Interviewer: The starting design is a 63-residue minibinder against a bacterial RNase H type-1 domain-containing protein.

Target: MHQREKREFSELIIHTDGASRGNPGKAGIGVAIYDKNYRLVEEVCRFIGESTNNVAEYHAMILAVQKAIAYNAKKVTFKTDSELLVRQLNGIYRVKSPGLLPLYKELSIFLNKIPAWEIQHVSREENLRADALANKGIDSQSDMR

Starting design: DEQEEEDRDSFLKIAAVLLEELPRRIRKRKKPNIKAYLEDAAFMFSILMRHYEELQSQLVNRV

Predicted complex (target, then binder):
Amino acid sequence: MHQREKREFSELIIHTDGASRGNPGKAGIGVAIYDKNYRLVEEVCRFIGESTNNVAEYHAMILAVQKAIAYNAKKVTFKTDSELLVRQLNGIYRVKSPGLLPLYKELSIFLNKIPAWEIQHVSREENLRADALANKGIDSQSDMR
Amino acid sequence: DEQEEEDRDSFLKIAAVLLEELPRRIRKRKKPNIKAYLEDAAFMFSILMRHYEELQSQLVNRV
Repeated sequence: MHQREKREFSELIIHTDGASRGNPGKAGIGVAIYDKNYRLVEEVCRFIGESTNNVAEYHAMILAVQKAIAYNAKKVTFKTDSELLVRQLNGIYRVKSPGLLPLYKELSIFLNKIPAWEIQHVSREENLRADALANKGIDSQSDMR
Repeated sequence: DEQEEEDRDSFLKIAAVLLEELPRRIRKRKKPNIKAYLEDAAFMFSILMRHYEELQSQLVNRV
């Protein structure tokens, strides 16, 4: 019986996307995790129930940060096509929405555990795998109770 | 099984992060306020409960 070794990666590049069918609507998240050489480490797709698009984007990033912590990452570059999320995490936009503020506070708690991180906006064309994972999360099952 | 141990370890890491954060928040508040301390604890607990529920959902969907 092979016991899975706990893998650690000191440096990660992580793409995230949140998708919804309607705003709000059935929603999914996609997270694509790469090592420093852009070799795929892990993919996650997940149905998250009903959500707005911005809430889904936050949930995707929260999962990404938790994965980075689990991998014991010391440096992480996060990439997303959500301009709002990037500007809010970089302190350019204040988070005032009651639906986003608790998620922003949670995300901040976990980000503080990563020694060095940055977040970059990327175009949709640069985020295709995460987008596909988010949609797969919706398509795989909206009826997971 | 091996996946259940990984899930437990992940959950415990999340819990550890939140348990380290709670006293830090209490110490940052300018005046003692039991209601505020309880609200901080409730917020941390709500985060932990959501992660537990997410793990439950993942276990139901595994083959």

How does it sit?

Designer: Every structure and outcome here is computed, so treat them as plausible but untested. The binder's first helix lays Ile14, Val17 and Leu18 against target Phe110, while Glu21 and Arg25 reach target Ile109. On its second helix, Phe43 rests on target Pro102 and Lys105, and Met44 on Ile109. Binder Ile47, Arg50 and His51 surround target Glu106.

Interviewer: What happens to binding with N61H?

Designer: It probably stays level. Binder Asn61, late in the second helix, has no lasting target contact. Histidine reaches target Met144, and binder Phe43 adds contact with Glu106, but neither brings a clear gain. The baseline, our best design so far, stands.

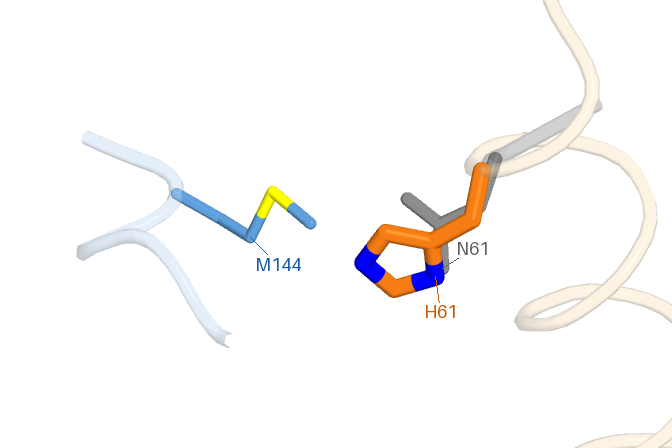
N61H beside target Met144, with the old side chain gray, the new one orange and target residues blue. Only one of the repeated predictions is pictured each time, with dashes for its possible hydrogen bonds; the text counts only contacts that most of the models share.

Interviewer: Would I regret ordering Q3W with I47H?

Designer: Probably; predicted binding gets far worse. Binder Gln3 has no steady contact, whereas Ile47 leans on target Glu106. With both replaced, the binder has no reliable placement, and this design alone cannot separate their effects.

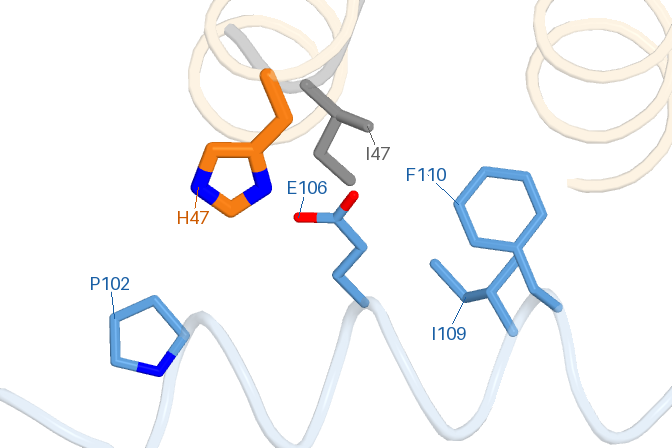
I47H overlaid on the baseline pose, near target Pro102, Glu106, Ile109 and Phe110.

Interviewer: Is E2D with E20Q good or bad news?

Designer: Neither, by prediction. Binder Glu2 grazes the target's N-terminus, and aspartate settles against Arg4. Binder Glu20's salt bridge to target Lys113 becomes a hydrogen bond from glutamine, while Arg25 loses its packing on Ile109. That salt bridge looks dispensable, but neither substitution is kept.

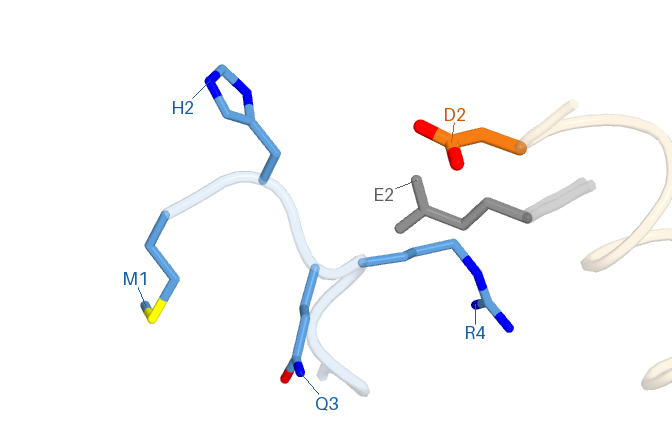
E2D beside target Met1, His2, Gln3 and Arg4.

Interviewer: Is I47H alone a stronger binder than the baseline?

Designer: No, it is predicted to be far weaker. Isoleucine's packing on target Glu106 gives way to an uncertain pose, so this substitution suffices to explain the earlier pair's result. A flat, polar ring presumably fits poorly where a branched hydrocarbon sits.

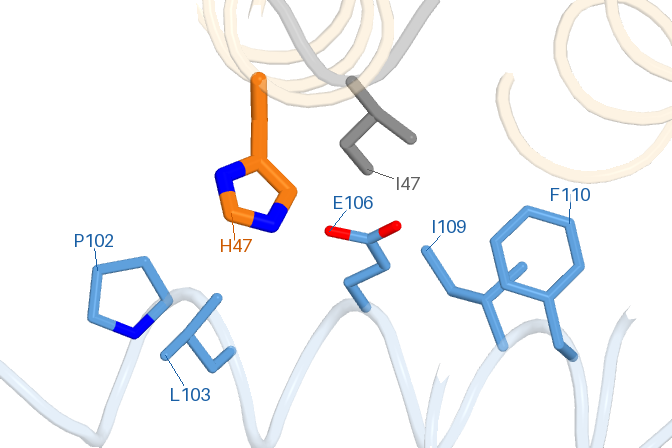
I47H overlaid on the baseline pose, among target Pro102, Leu103, Glu106, Ile109 and Phe110.

Interviewer: After D1S and M44L, does it bind more or less avidly?

Designer: Far more avidly, the model suggests, and this becomes the baseline. Binder position 1 has no steady contact either way. Met44 packs against target Ile109, whereas leucine only brushes it, and binder Arg25 also loosens from Ile109. These contacts don't explain the gain, and neither substitution can take sole credit.

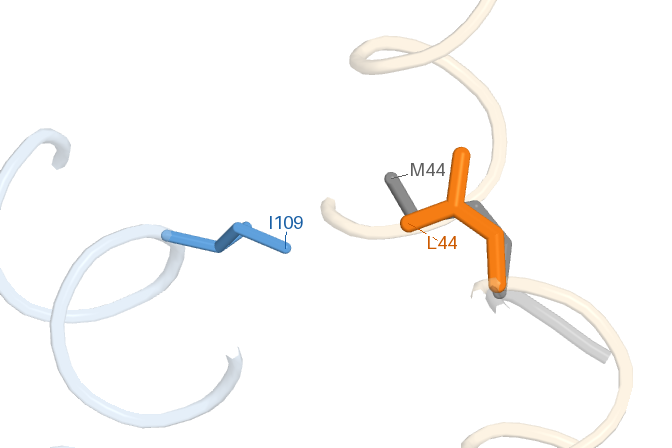
M44L beside target Ile109.

Interviewer: What does R50W do to binding?

Designer: It probably deteriorates sharply. Binder Arg50 forms a salt bridge with target Glu106, and with tryptophan no dependable pose emerges. Both the lost charge and the bulky ring could matter.

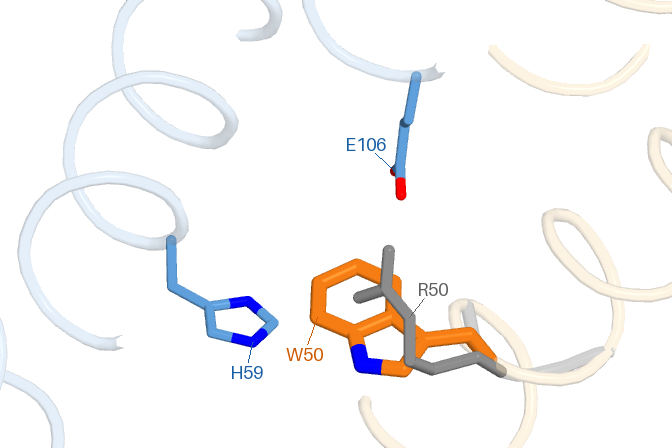
R50W overlaid on the baseline pose, near target His59 and Glu106.

Interviewer: Would I regret ordering S10E with V17I?

Designer: No, predicted binding improves, and both join the baseline. Binder Ser10 has no stable contact, but glutamate forms a salt bridge with target Lys67 and rests on Ala70. Isoleucine keeps valine's contacts with target Phe110 and Lys113, and with its extra carbon also reaches Ile69. Either could help, despite the loss of binder Lys13's packing on Ala70 and Glu20's bridge to Lys113.

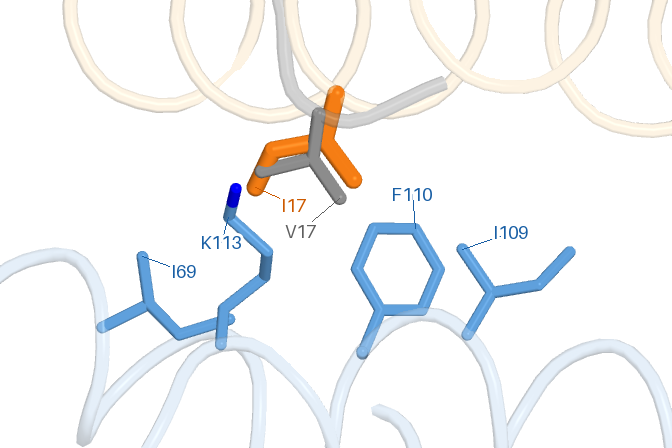
V17I among target Ile69, Ile109, Phe110 and Lys113.

Interviewer: Is L44I good or bad news?

Designer: Neither; modelled binding is about the same. Both isomers just skim target Ile109, so branching seems to matter little here. Binder Glu10 slips off target Ala70 without evident cost. Leucine stays.

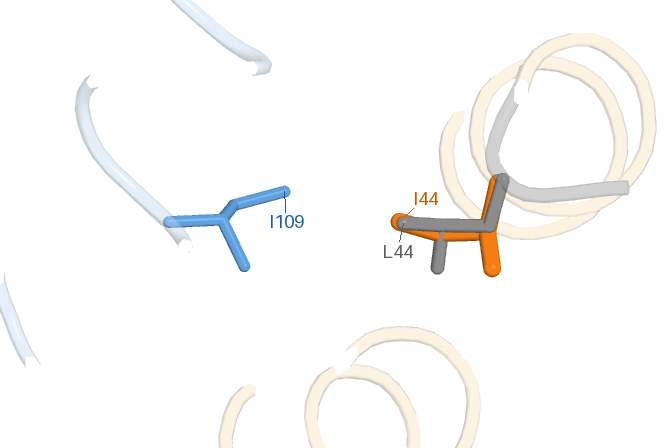
L44I beside target Ile109.

Interviewer: Is F43E with H51K stronger than the baseline?

Designer: No, it is expected to be weaker. Binder Phe43 covers target Pro102 and Lys105, while glutamate hardly meets Lys105. Binder His51 hydrogen-bonds to target Gln66 and Glu106, while lysine makes only a salt bridge to Glu106. Complementary charges apparently don't replace the ring's packing and the paired hydrogen bonds, though either substitution could be responsible.

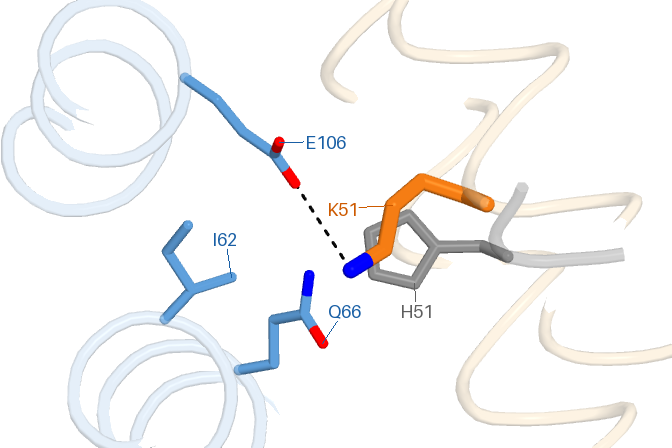
H51K near target Ile62, Gln66 and Glu106.

Interviewer: After L44V and R50F, is binding more or less avid?

Designer: Much less avid, the prediction says. The binder starts with Leu44 brushing target Ile109 and Arg50 paired with Glu106, and ends without a trustworthy pose. Given the tryptophan result, I suspect the lost arginine, though valine may contribute.

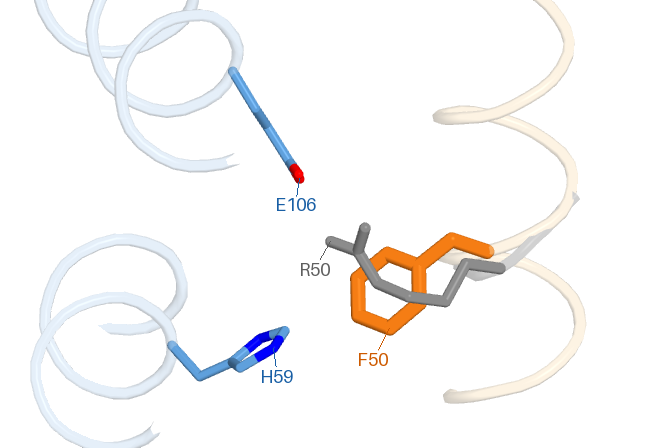
R50F overlaid on the baseline pose, near target His59 and Glu106.

Interviewer: What happens with R50Q?

Designer: Binding probably falls steeply. Glutamine makes no lasting contact in place of the bridge to target Glu106, and binder Glu54's new contact with target Arg46 doesn't compensate. Since glutamine is neither bulky nor aromatic, the common problem at position 50 seems to be losing arginine's charge and reach.

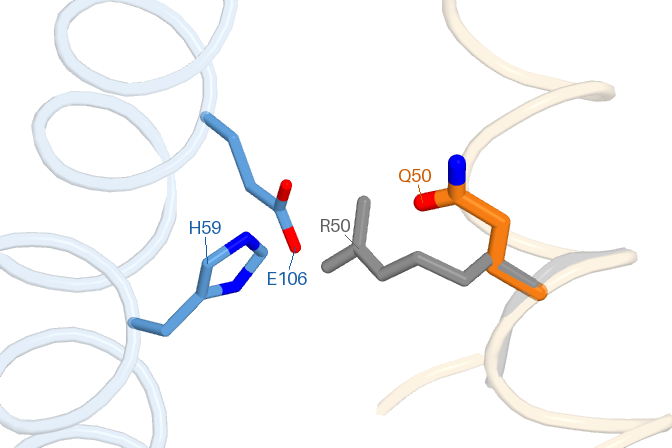
R50Q near target His59 and Glu106.

Interviewer: Would I regret ordering I47E with R50E?

Designer: Probably; computed binding is far worse, with no convincing placement. Binder Ile47 and Arg50 both contact target Glu106. Replacing them removes packing and a salt bridge, and would put two negative charges beside a third, which likely repels.

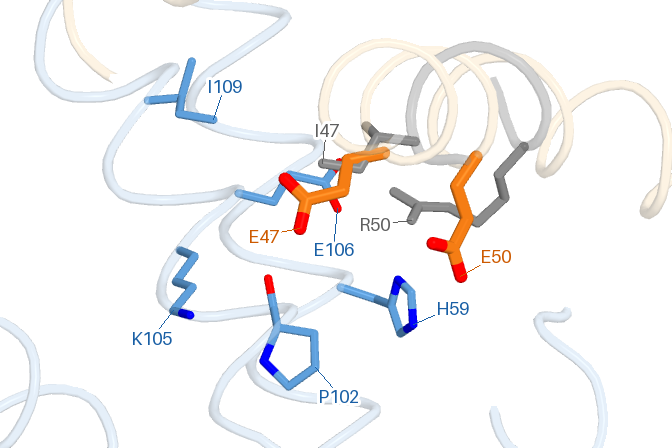
I47E and R50E overlaid on the baseline pose, near target His59, Pro102, Lys105, Glu106 and Ile109.

Interviewer: Is L18D with R25K good or bad news?

Designer: Very bad news, by prediction, and the pose becomes uncertain. In the baseline, binder Leu18 lies against target Phe110, while Arg25 scarcely reaches Ile109. Lysine is a mild change, so forcing a charged aspartate against a hydrophobic ring is the likelier cause, though it isn't tested alone.

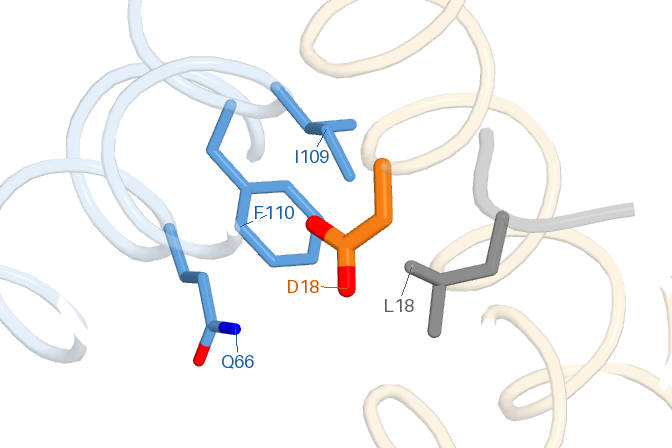
L18D overlaid on the baseline pose, near target Gln66, Ile109 and Phe110.

Interviewer: Is K13D with R25W stronger than the baseline?

Designer: No, it is modelled as far weaker. Binder Lys13 hydrogen-bonds to the backbone of target Ala70, despite sitting near the like-charged Lys6. Aspartate has no steady contact, and binder Glu10 also comes off Ala70. Tryptophan packs on target Ile109 more than Arg25 does, yet the pair still suffers. The lost hold around Ala70 may be why, but the effects can't be separated.

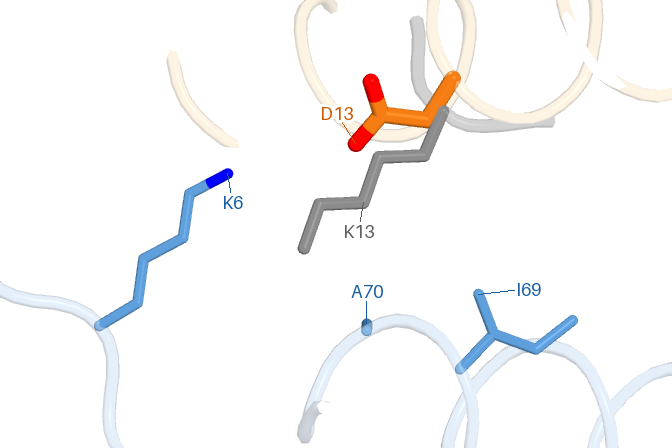
K13D near target Lys6, Ile69 and Ala70.

Interviewer: After Y37N, does it bind more or less avidly?

Designer: More avidly, according to the model, so asparagine enters the baseline. Neither residue at this position in the binder's second helix has a steady target contact, so the contacts offer no explanation.

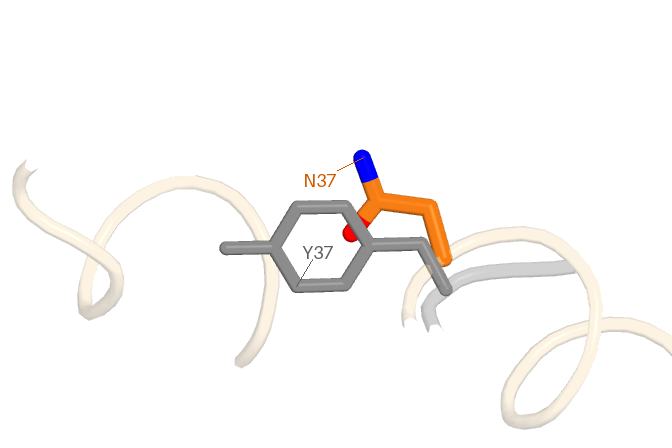
Y37N, with no target residue close enough to draw.

Interviewer: What happens to binding with L19A?

Designer: It probably stays level. Neither leucine nor alanine at this first-helix position engages the target, which fits the lack of effect. The baseline keeps Leu19.

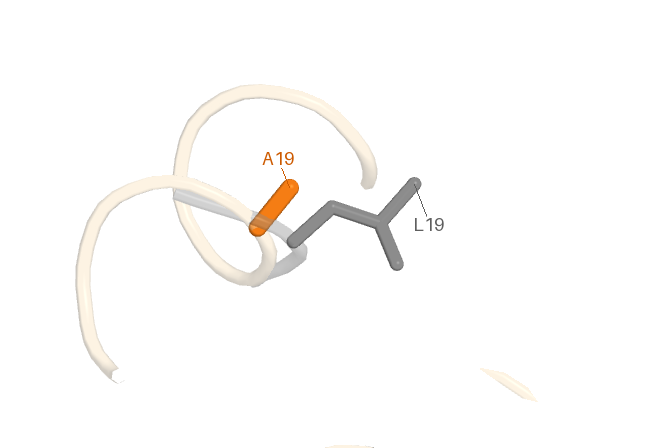
L19A, with no target residue close enough to draw.

Interviewer: Which design comes out best overall?

Designer: The one carrying D1S, S10E, V17I, Y37N and M44L. It is predicted to bind far better than the start, with a confidently modelled interface.

Final design: SEQEEEDRDEFLKIAAILLEELPRRIRKRKKPNIKANLEDAAFLFSILMRHYEELQSQLVNRV

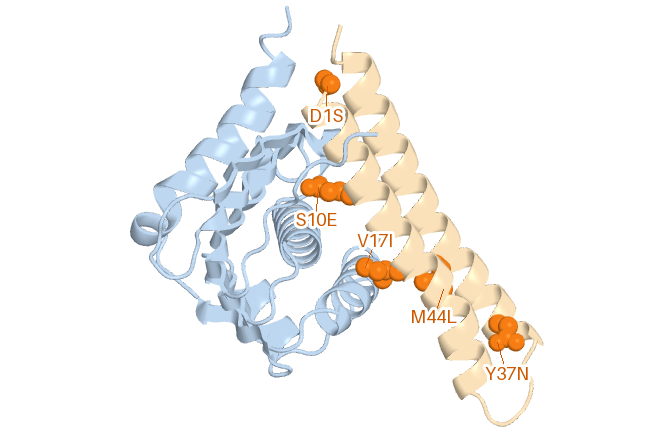
The final complex, with the target pale blue, the binder pale orange and side chains that differ from the start as orange spheres.

Interviewer: So what does this target want from a binder?

Designer: The predictions favor a close fit around target Glu106, with binder Arg50 supplying a salt bridge and also resting on His59, and hydrophobic Ile47 packing alongside. Those positions have the clearest evidence. Paired substitutions also suggest keeping His51 to hydrogen-bond with target Gln66 and Glu106, and aromatic Phe43 over Pro102 and Lys105.

On the first helix, they favor hydrophobic Ile14, Ile17 and Leu18 against target Phe110, with Ile17 extending to Ile69. Nearby, binder Glu10 pairs with target Lys67, Lys13 ends up against Ile69, and Glu21 rests on Ile109. Leu44 and Asn37 belong to improved designs for reasons the contacts don't reveal, and isoleucine serves equally at 44.

They argue against neutral or acidic replacements for Arg50, histidine at 47 and, less certainly, acidic residues at binder positions 13, 18, 43 and 47.